# Design review: a nanobody against holo-[acyl-carrier-protein] synthase

The target, a bacterial holo-[acyl-carrier-protein] synthase: MVGVDLVEVGRIRDVASRFGDRFLKRVFTRRELEYCTGRRDPYPHLAARWAAKEAFVKALGAGFGRGIKWKDVELLPGGDRPYLVLSGRASELLGEGRAEVSISHTDSYAVAVVVIFPR

The starting binder, a 122-residue nanobody: QVQLQESGGGLVQAGGSLRLSCAASGNTFIIFKMGWYRQAPGKEREFVASISLLGKAKYADSVKGRFTISRDNAKNTVYLQMNSLKPEDTAVYYCAVDVSDDDTLGEDSLYWGQGTQVTVSS

Here is the predicted structure of the unmutated complex.
Amino acid sequence: MVGVDLVEVGRIRDVASRFGDRFLKRVFTRRELEYCTGRRDPYPHLAARWAAKEAFVKALGAGFGRGIKWKDVELLPGGDRPYLVLSGRASELLGEGRAEVSISHTDSYAVAVVVIFPR
Amino acid sequence: QVQLQESGGGLVQAGGSLRLSCAASGNTFIIFKMGWYRQAPGKEREFVASISLLGKAKYADSVKGRFTISRDNAKNTVYLQMNSLKPEDTAVYYCAVDVSDDDTLGEDSLYWGQGTQVTVSS
Repeated sequence: MVGVDLVEVGRIRDVASRFGDRFLKRVFTRRELEYCTGRRDPYPHLAARWAAKEAFVKALGAGFGRGIKWKDVELLPGGDRPYLVLSGRASELLGEGRAEVSISHTDSYAVAVVVIFPR
Repeated sequence: QVQLQESGGGLVQAGGSLRLSCAASGNTFIIFKMGWYRQAPGKEREFVASISLLGKAKYADSVKGRFTISRDNAKNTVYLQMNSLKPEDTAVYYCAVDVSDDDTLGEDSLYWGQGTQVTVSS
């Protein structure tokens, strides 16, 4: 099962401008915000986290309206590459499966691909 | 646990300037909103300025154009540059920060500093 999401960084910037810290608190975990706001330009990194969450939900075929919260899908920096941490309803729906992620971004776009391997 | 250290207060003549600083410390938090409130003797504490995590500032009408709020996220520090000070600005200035990621917390859930005295003489 595979999901992909492409996000305009400017769209994330616009949403953050309109809704401020409320948007950030709703969508991103503390660890995600610590990483992103430590960057010179946080918006491509925030967009990449957004894209990873959307790509996971698409790969699962469940949508956020099925009790999956934005924060249930966490994208963290790893040694070699980023990885997903799943909790709550996202973890329950994944079950014994395994999710792999890859991301890329420019100043203008972020993309994430998630592949789910059933067990 | 959040610990706040305010500095920069003091005595200044009317028309002068001061720069307040507030450094937040602790190992396991993100600071969303940072801001300044003030309380003059016999008055209620009032809002002065705030700045969001990504840099959106708000000001009380009484200080617009004279005060500038800024923050340094690497240092978890908020600043208040106060120019063209008036005797009416005399107060204890309190740093306030919001470190909660819970959507249910309001402004009355802010963590508060001990305060720093600003006195503007005529």

The site is almost entirely helical, running from the target's Ala16 to Leu46 and including its Lys71. It mixes nonpolar side chains with many charged ones. Numbering is sequential along each chain and follows no antibody scheme. All structures and binding effects here are computed, and none is measured in a laboratory.

At the start, the binder's CDR1 lays Ile30 against the target's Arg30, Leu33 and Glu34, and Phe32 against its Asp21, Lys25 and Leu33. In CDR2, Leu53 and Leu54 flank the target's Leu24. In CDR3, Asp98, Asp101 and Asp103 form salt bridges with the target's Lys25, Lys71 and Arg26, respectively. Each step changes the baseline, meaning the best design so far.

## 1. Positions 29, 32 and 52

With tyrosine in place of both Phe29 and Phe32, and valine in place of Ser52, the predicted outcome for target engagement is a loss. The binder's Tyr32 keeps the phenylalanine's partners, and Tyr29 only grazes the target's Arg30. Valine gives up serine's light touch on the target's Asp21, and the binder's Leu53 loses its backbone hydrogen bond to that residue. Removing a hydroxyl beside this acid may be costly, but no change is isolated. The starting design remains the baseline.

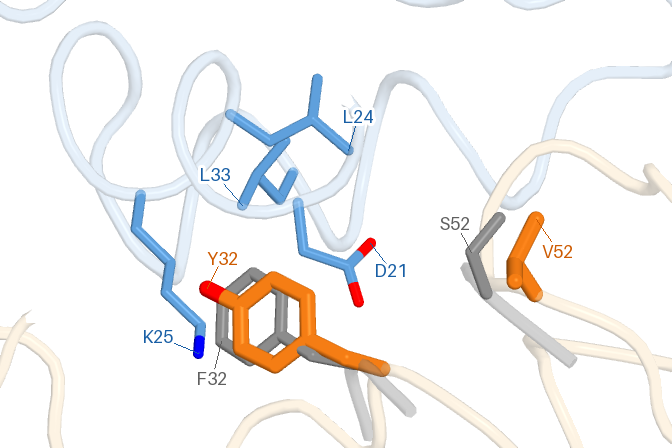
Tyrosine in place of Phe32 and valine in place of Ser52, with old side chains gray, new ones orange and the target's Asp21, Leu24, Lys25 and Leu33 blue. Throughout, dashed lines are the polar contacts of just the one model drawn; a bond that most other predictions lack is treated as absent in the text.

## 2. Positions 32, 54 and 103

The variant with methionine in place of Phe32, glutamine in place of Leu54 and tyrosine in place of Asp103 is predicted to bind far worse than the baseline. It has no reliable placement, so only the old contacts offer clues. An aromatic ring, a leucine packed against the target's Leu24, Pro42 and Tyr43, and a salt bridge all go at once. Any could matter, and the changes are dropped.

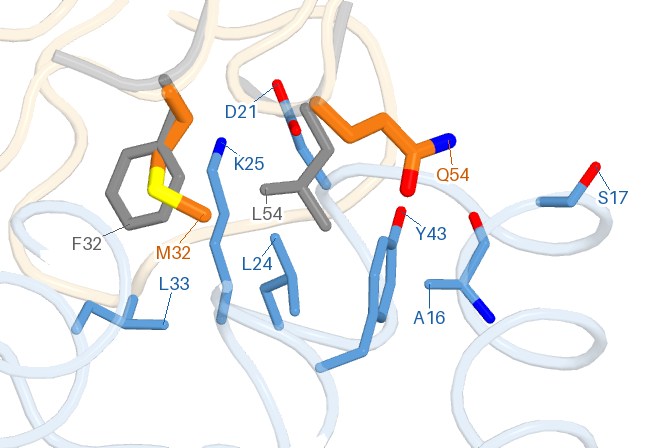
Glutamine at 54 and methionine at 32, laid onto the earlier pose, with the target's Asp21, Leu24, Lys25, Leu33 and Tyr43.

## 3. Positions 32, 99 and 103

With histidine in place of Phe32 and glutamate in place of both Val99 and Asp103, predicted affinity is severely compromised. The binding geometry is uncertain. Histidine offers the target's Leu33 a more polar ring, the binder's Val99 had only brushed the target's Arg30, and Glu103 keeps its charge with a longer reach. The ring is a plausible but unproven cause. The baseline stands.

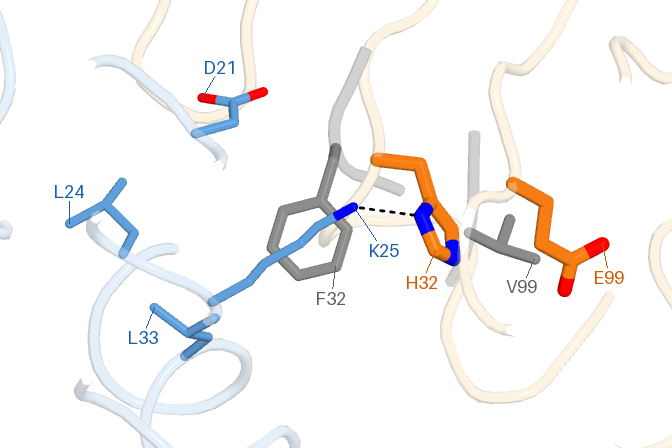
Histidine at 32 and glutamate at 99, with the target's Asp21, Leu24, Lys25 and Leu33.

## 4. Positions 30, 53 and 54

With valine in place of both Ile30 and Leu53, and alanine in place of Leu54, the expected affinity is much lower. No dependable pose emerges. Each change shortens a side chain that packed on the target, around its Leu33 or Leu24, which suggests that nonpolar character without enough reach is insufficient. None is kept.

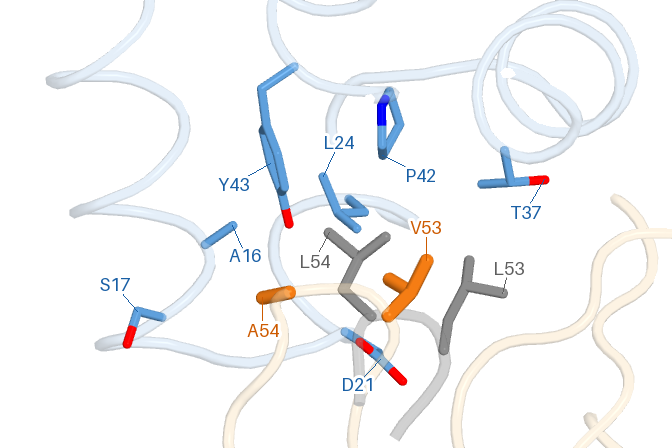
Alanine at 54 and valine at 53, with the target's Leu24, Thr37, Pro42 and Tyr43.

## 5. Position 54

The computed outcome of arginine in place of Leu54 is a large loss. This change alone leaves the complex without a trustworthy arrangement. The leucine lay against the target's Leu24, Pro42 and Tyr43, a largely nonpolar patch that probably accommodates a long, charged side chain poorly. Leucine stays.

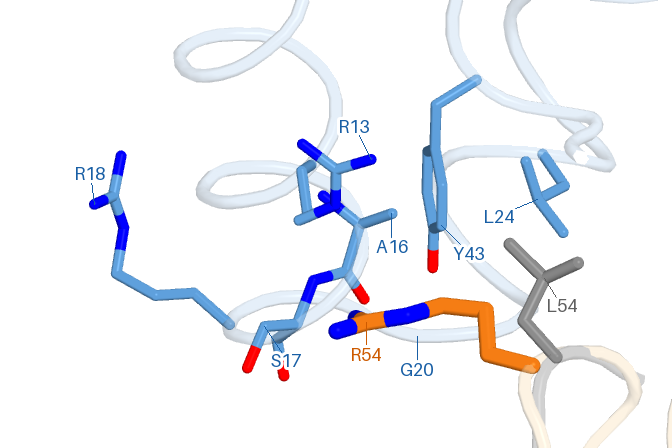
Arginine at 54, laid onto the earlier pose, with the target's Arg13, Ser17, Arg18, Leu24 and Tyr43.

## 6. Positions 29, 32 and 53

Asparagine in place of Phe29, leucine in place of Phe32 and aspartate in place of Leu53 give a far worse predicted binder. Its position on the target is unresolved. Aspartate would put a negative charge where the binder's Leu53 packed on the target's Leu24 and Thr37, close to the acidic Asp21. That looks unfavorable, though the lost CDR1 rings may contribute. The baseline is unchanged.

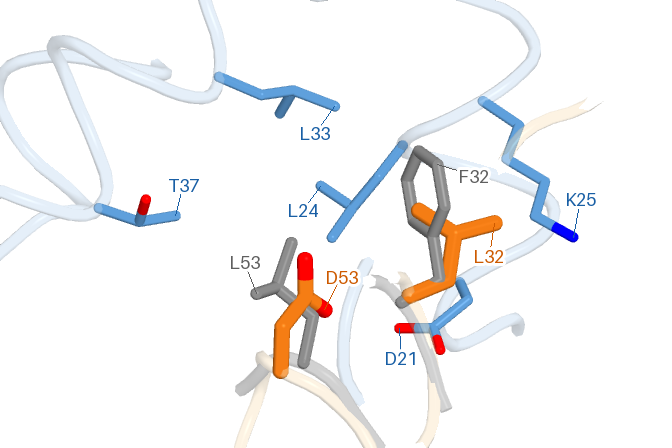
Leucine at 32 and aspartate at 53, laid onto the earlier pose, with the target's Asp21, Leu24, Lys25, Leu33 and Thr37.

## 7. Position 106

With isoleucine in place of Gly106, predicted affinity is improved. Neither residue makes a lasting contact with the target here, so direct contacts do not explain the gain. Replacing flexible glycine with a branched residue may restrict the shapes CDR3 can take. This variant becomes the baseline.

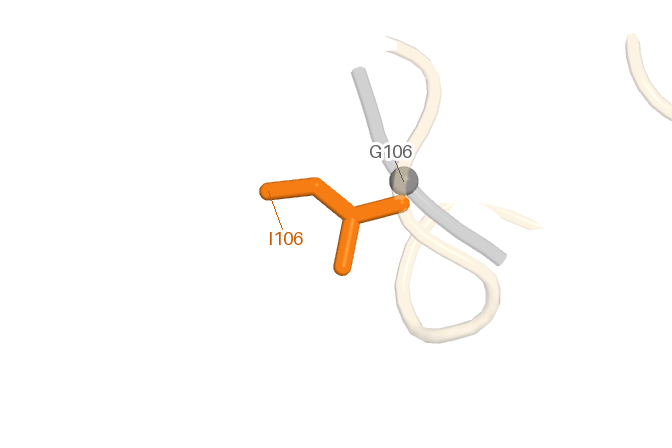
Isoleucine in place of Gly106, with no target residue close enough to draw.

## 8. Position 101

With threonine in place of Asp101, the modelled affinity is lower. In the current baseline this aspartate pairs with the target's Arg30, while threonine holds no partner. The binder's Ser100 also loses a backbone hydrogen bond to the target's Lys25.

Other binder residues gain contacts: Asp103 with the target's Arg30, Thr104 with its Lys71 and Leu54 with its Leu46. These apparently fail to make up for removing an acid from a loop facing basic residues. Asp101 is retained.

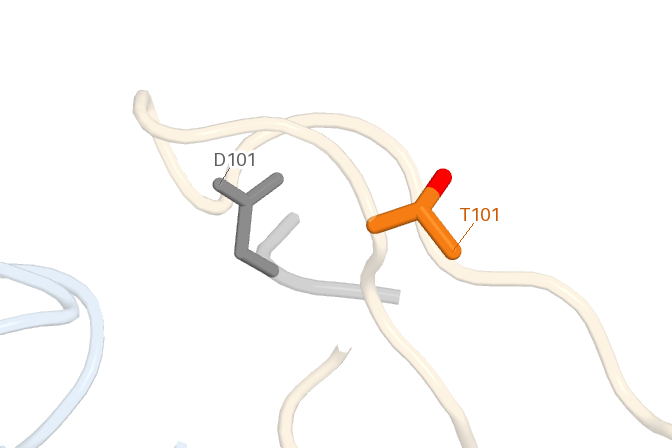
Threonine in place of Asp101, with the old binder laid onto the new pose and no target residue close enough to draw.

## 9. Positions 29, 32 and 105

With lysine in place of Phe29 and tyrosine in place of both Phe32 and Leu105, the predicted outcome is a large loss. The binder's Tyr32 again preserves the ring's contacts, while Lys29 and Tyr105 find no stable partner. Its Leu54 picks up the target's Leu46, but the Ser100 hydrogen bond and Asp101 salt bridge disappear. Lysine may be repelled by the target's Arg30, which Phe29 grazed, although the causes cannot be separated. All three changes are discarded.

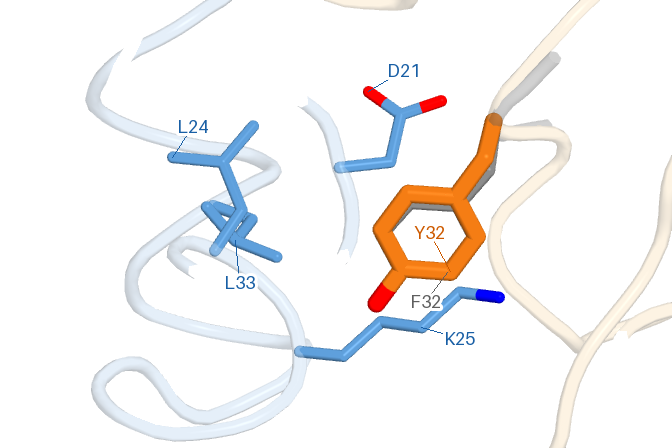
Tyrosine at 32, with the target's Asp21, Leu24, Lys25 and Leu33.

## 10. Positions 52, 56 and 58

The variant with threonine in place of Ser52 and asparagine in place of both Lys56 and Lys58 is a better predicted binder than the baseline. Threonine packs on the target's Asp21 and, unlike the valine of step 1, keeps a hydroxyl. The binder's Lys56 had hydrogen-bonded to the backbone of the target's Ser17, whereas Asn56 only skims its Ala16 and Ser17. Position 58 stays out of contact.

Closer packing may help, as may shedding positive charge opposite a basic site, but neither is tested alone. All three changes carry forward.

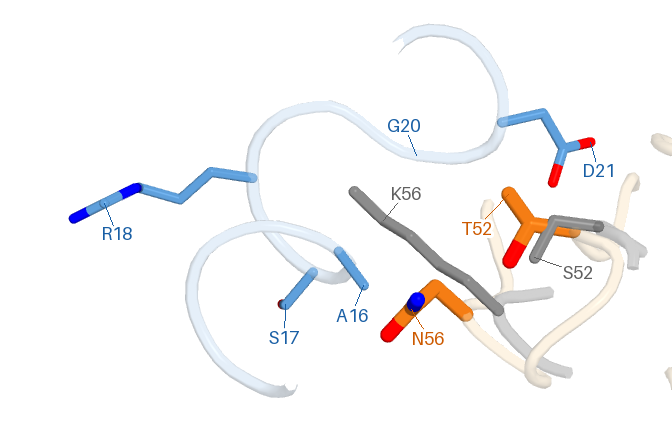
Asparagine at 56 and threonine at 52, with the target's Ala16, Ser17, Arg18, Gly20 and Asp21.

## 11. Position 100

With proline in place of Ser100, predicted affinity is essentially unaltered. The serine's backbone hydrogen bond to the target's Lys25 goes. Meanwhile, the binder's Asp103 gains packing and a salt bridge with the target's Arg30, and Thr104 gains a backbone hydrogen bond to its Lys71. The exchange appears roughly even, and the baseline keeps serine.

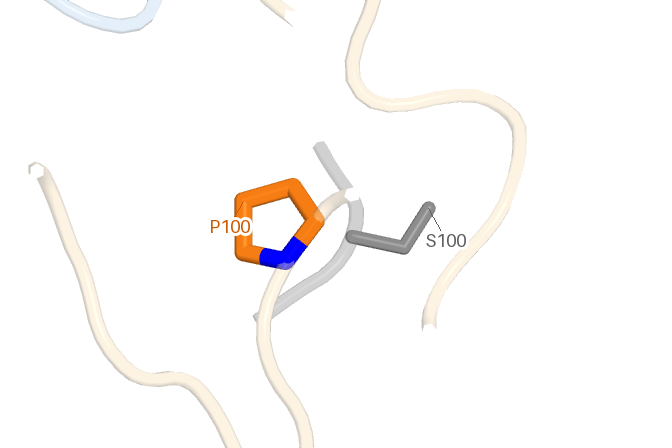
Proline in place of Ser100, with no target residue close enough to draw.

## 12. Positions 33, 53 and 103

With asparagine in place of Lys33, histidine in place of Leu53 and glutamine in place of Asp103, the expected affinity is much lower. No convincing complex is modelled. The binder's Lys33 and Leu53 both made backbone hydrogen bonds to the target's Asp21, and Asp103 lay loosely by its Arg22, Lys25 and Arg26. New side chains need not break backbone bonds, but lost leucine packing or altered charges could unsettle the fit. The baseline holds.

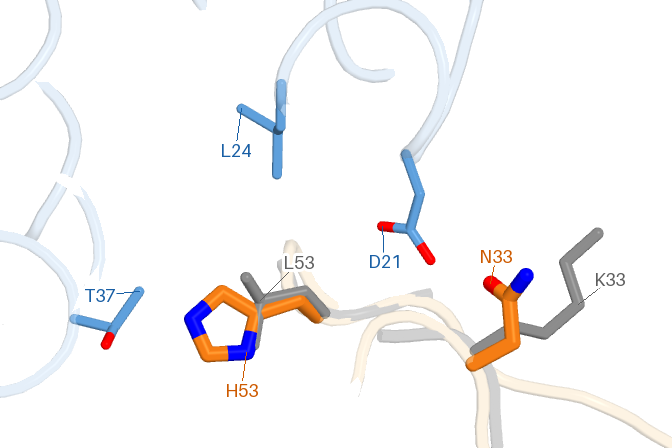
Histidine at 53 and asparagine at 33, laid onto the earlier pose, with the target's Asp21, Leu24 and Thr37.

## 13. Position 54

The computed outcome of phenylalanine in place of Leu54 is a large loss. The binder adopts a different pose, with the ring against the target's Arg11, Ile12, Val15, Phe23 and Trp50 and a backbone hydrogen bond to that Arg11. These contacts come at the expense of the original fit. Together with step 5, this suggests that the leucine's patch selects for size and shape as well as nonpolar character. The change is rejected.

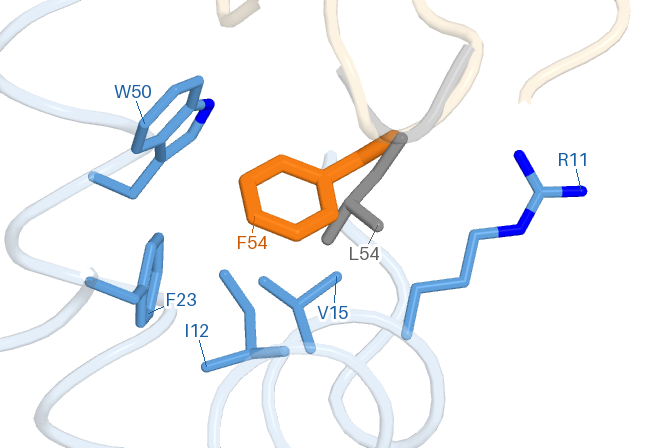
Phenylalanine at 54, with the old binder laid onto the new pose and the target's Arg11, Ile12, Val15, Phe23 and Trp50.

## 14. Position 53

The variant with valine in place of Leu53 is predicted to bind worse than the baseline. Valine still meets the target's Thr37, but loses the packing on its Leu24 and the backbone hydrogen bond to its Asp21. The shorter side chain probably cannot span this surface. The loss is milder than in step 4, hinting that the accompanying changes there also hurt. Leu53 remains.

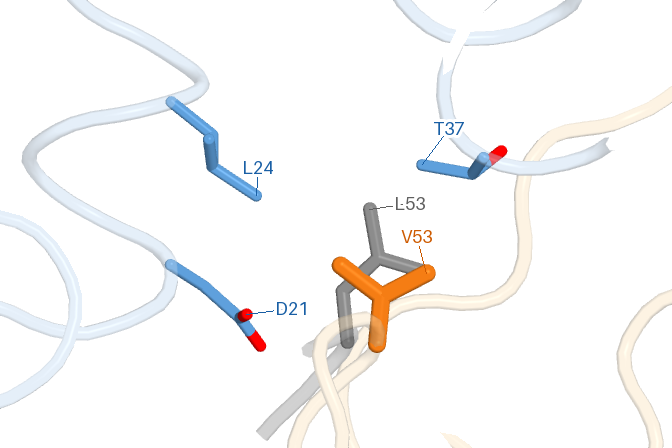
Valine at 53, with the target's Asp21, Leu24 and Thr37.

## 15. Positions 52, 100 and 105

With serine in place of Thr52, proline in place of Ser100 and lysine in place of Leu105, predicted affinity is improved. Serine returns to a light touch on the target's Asp21, and the binder's position 105 shifts its glancing contact from the target's Arg22 to Lys25. At position 100, the backbone hydrogen bond moves from the target's Lys25 to Arg30.

The binder's Asp103 now packs on that arginine and hydrogen-bonds to its backbone. This may outweigh a new close approach between like charges, the binder's Asp98 and the target's Asp21. Proline alone was neutral in step 11, so the gain belongs to the combination, which is kept.

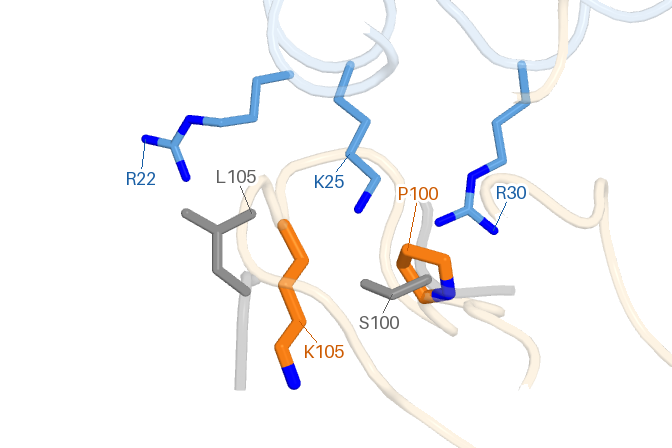
Proline at 100 and lysine at 105, with the target's Arg22, Lys25 and Arg30.

## The resulting design

The best design overall comes from step 15: QVQLQESGGGLVQAGGSLRLSCAASGNTFIIFKMGWYRQAPGKEREFVASISLLGNANYADSVKGRFTISRDNAKNTVYLQMNSLKPEDTAVYYCAVDVPDDDTKIEDSLYWGQGTQVTVSS

It differs from the start by Asn56, Asn58, Pro100, Lys105 and Ile106. Its predicted binding is far better, and its interface is modelled with confidence. The binder's Ile106 now packs on the target's Lys25 and Arg26, contacts not seen when it was introduced.

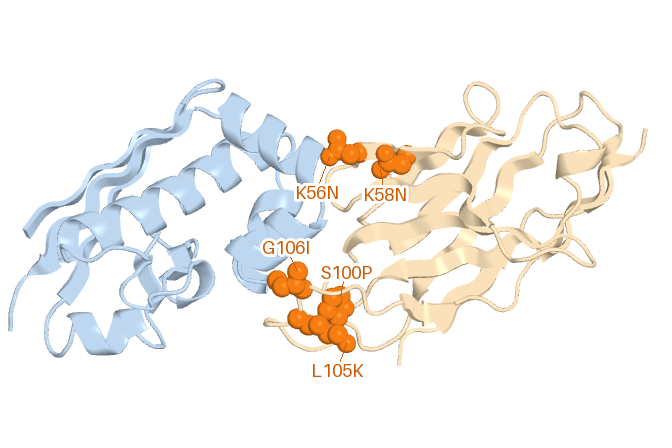
The whole final complex, with the target pale blue, the binder pale orange and side chains that differ from the start as orange spheres.

## What the predictions favor

The predictions favor leucine at binder positions 53 and 54, covering the target's Leu24, Thr37, Pro42 and Tyr43. Avoid valine at 53 and arginine or phenylalanine at 54, each unfavorable alone. In CDR1, keep Phe29 on the target's Arg30, Ile30 on its Leu33, and Phe32 across its Asp21, Lys25 and Leu33. Every variant altering these loses, though always with other changes present.

Around the target's Asp21, preserve the backbone hydrogen bonds from the binder's Lys33 and Leu53. Serine and threonine both appear acceptable at 52.

The target's basic residues favor an acidic CDR3, with Asp98 paired to its Lys25 and Asp103 to its Arg30 and Lys71, and the backbone of Pro100 and Asp102 also holding that arginine. Asp101 is preferred to threonine, although it is not among the main final contacts, and isoleucine is preferred to glycine at 106. Above all, avoid changes that disturb the CDR2 leucines' fit around the target's Leu24.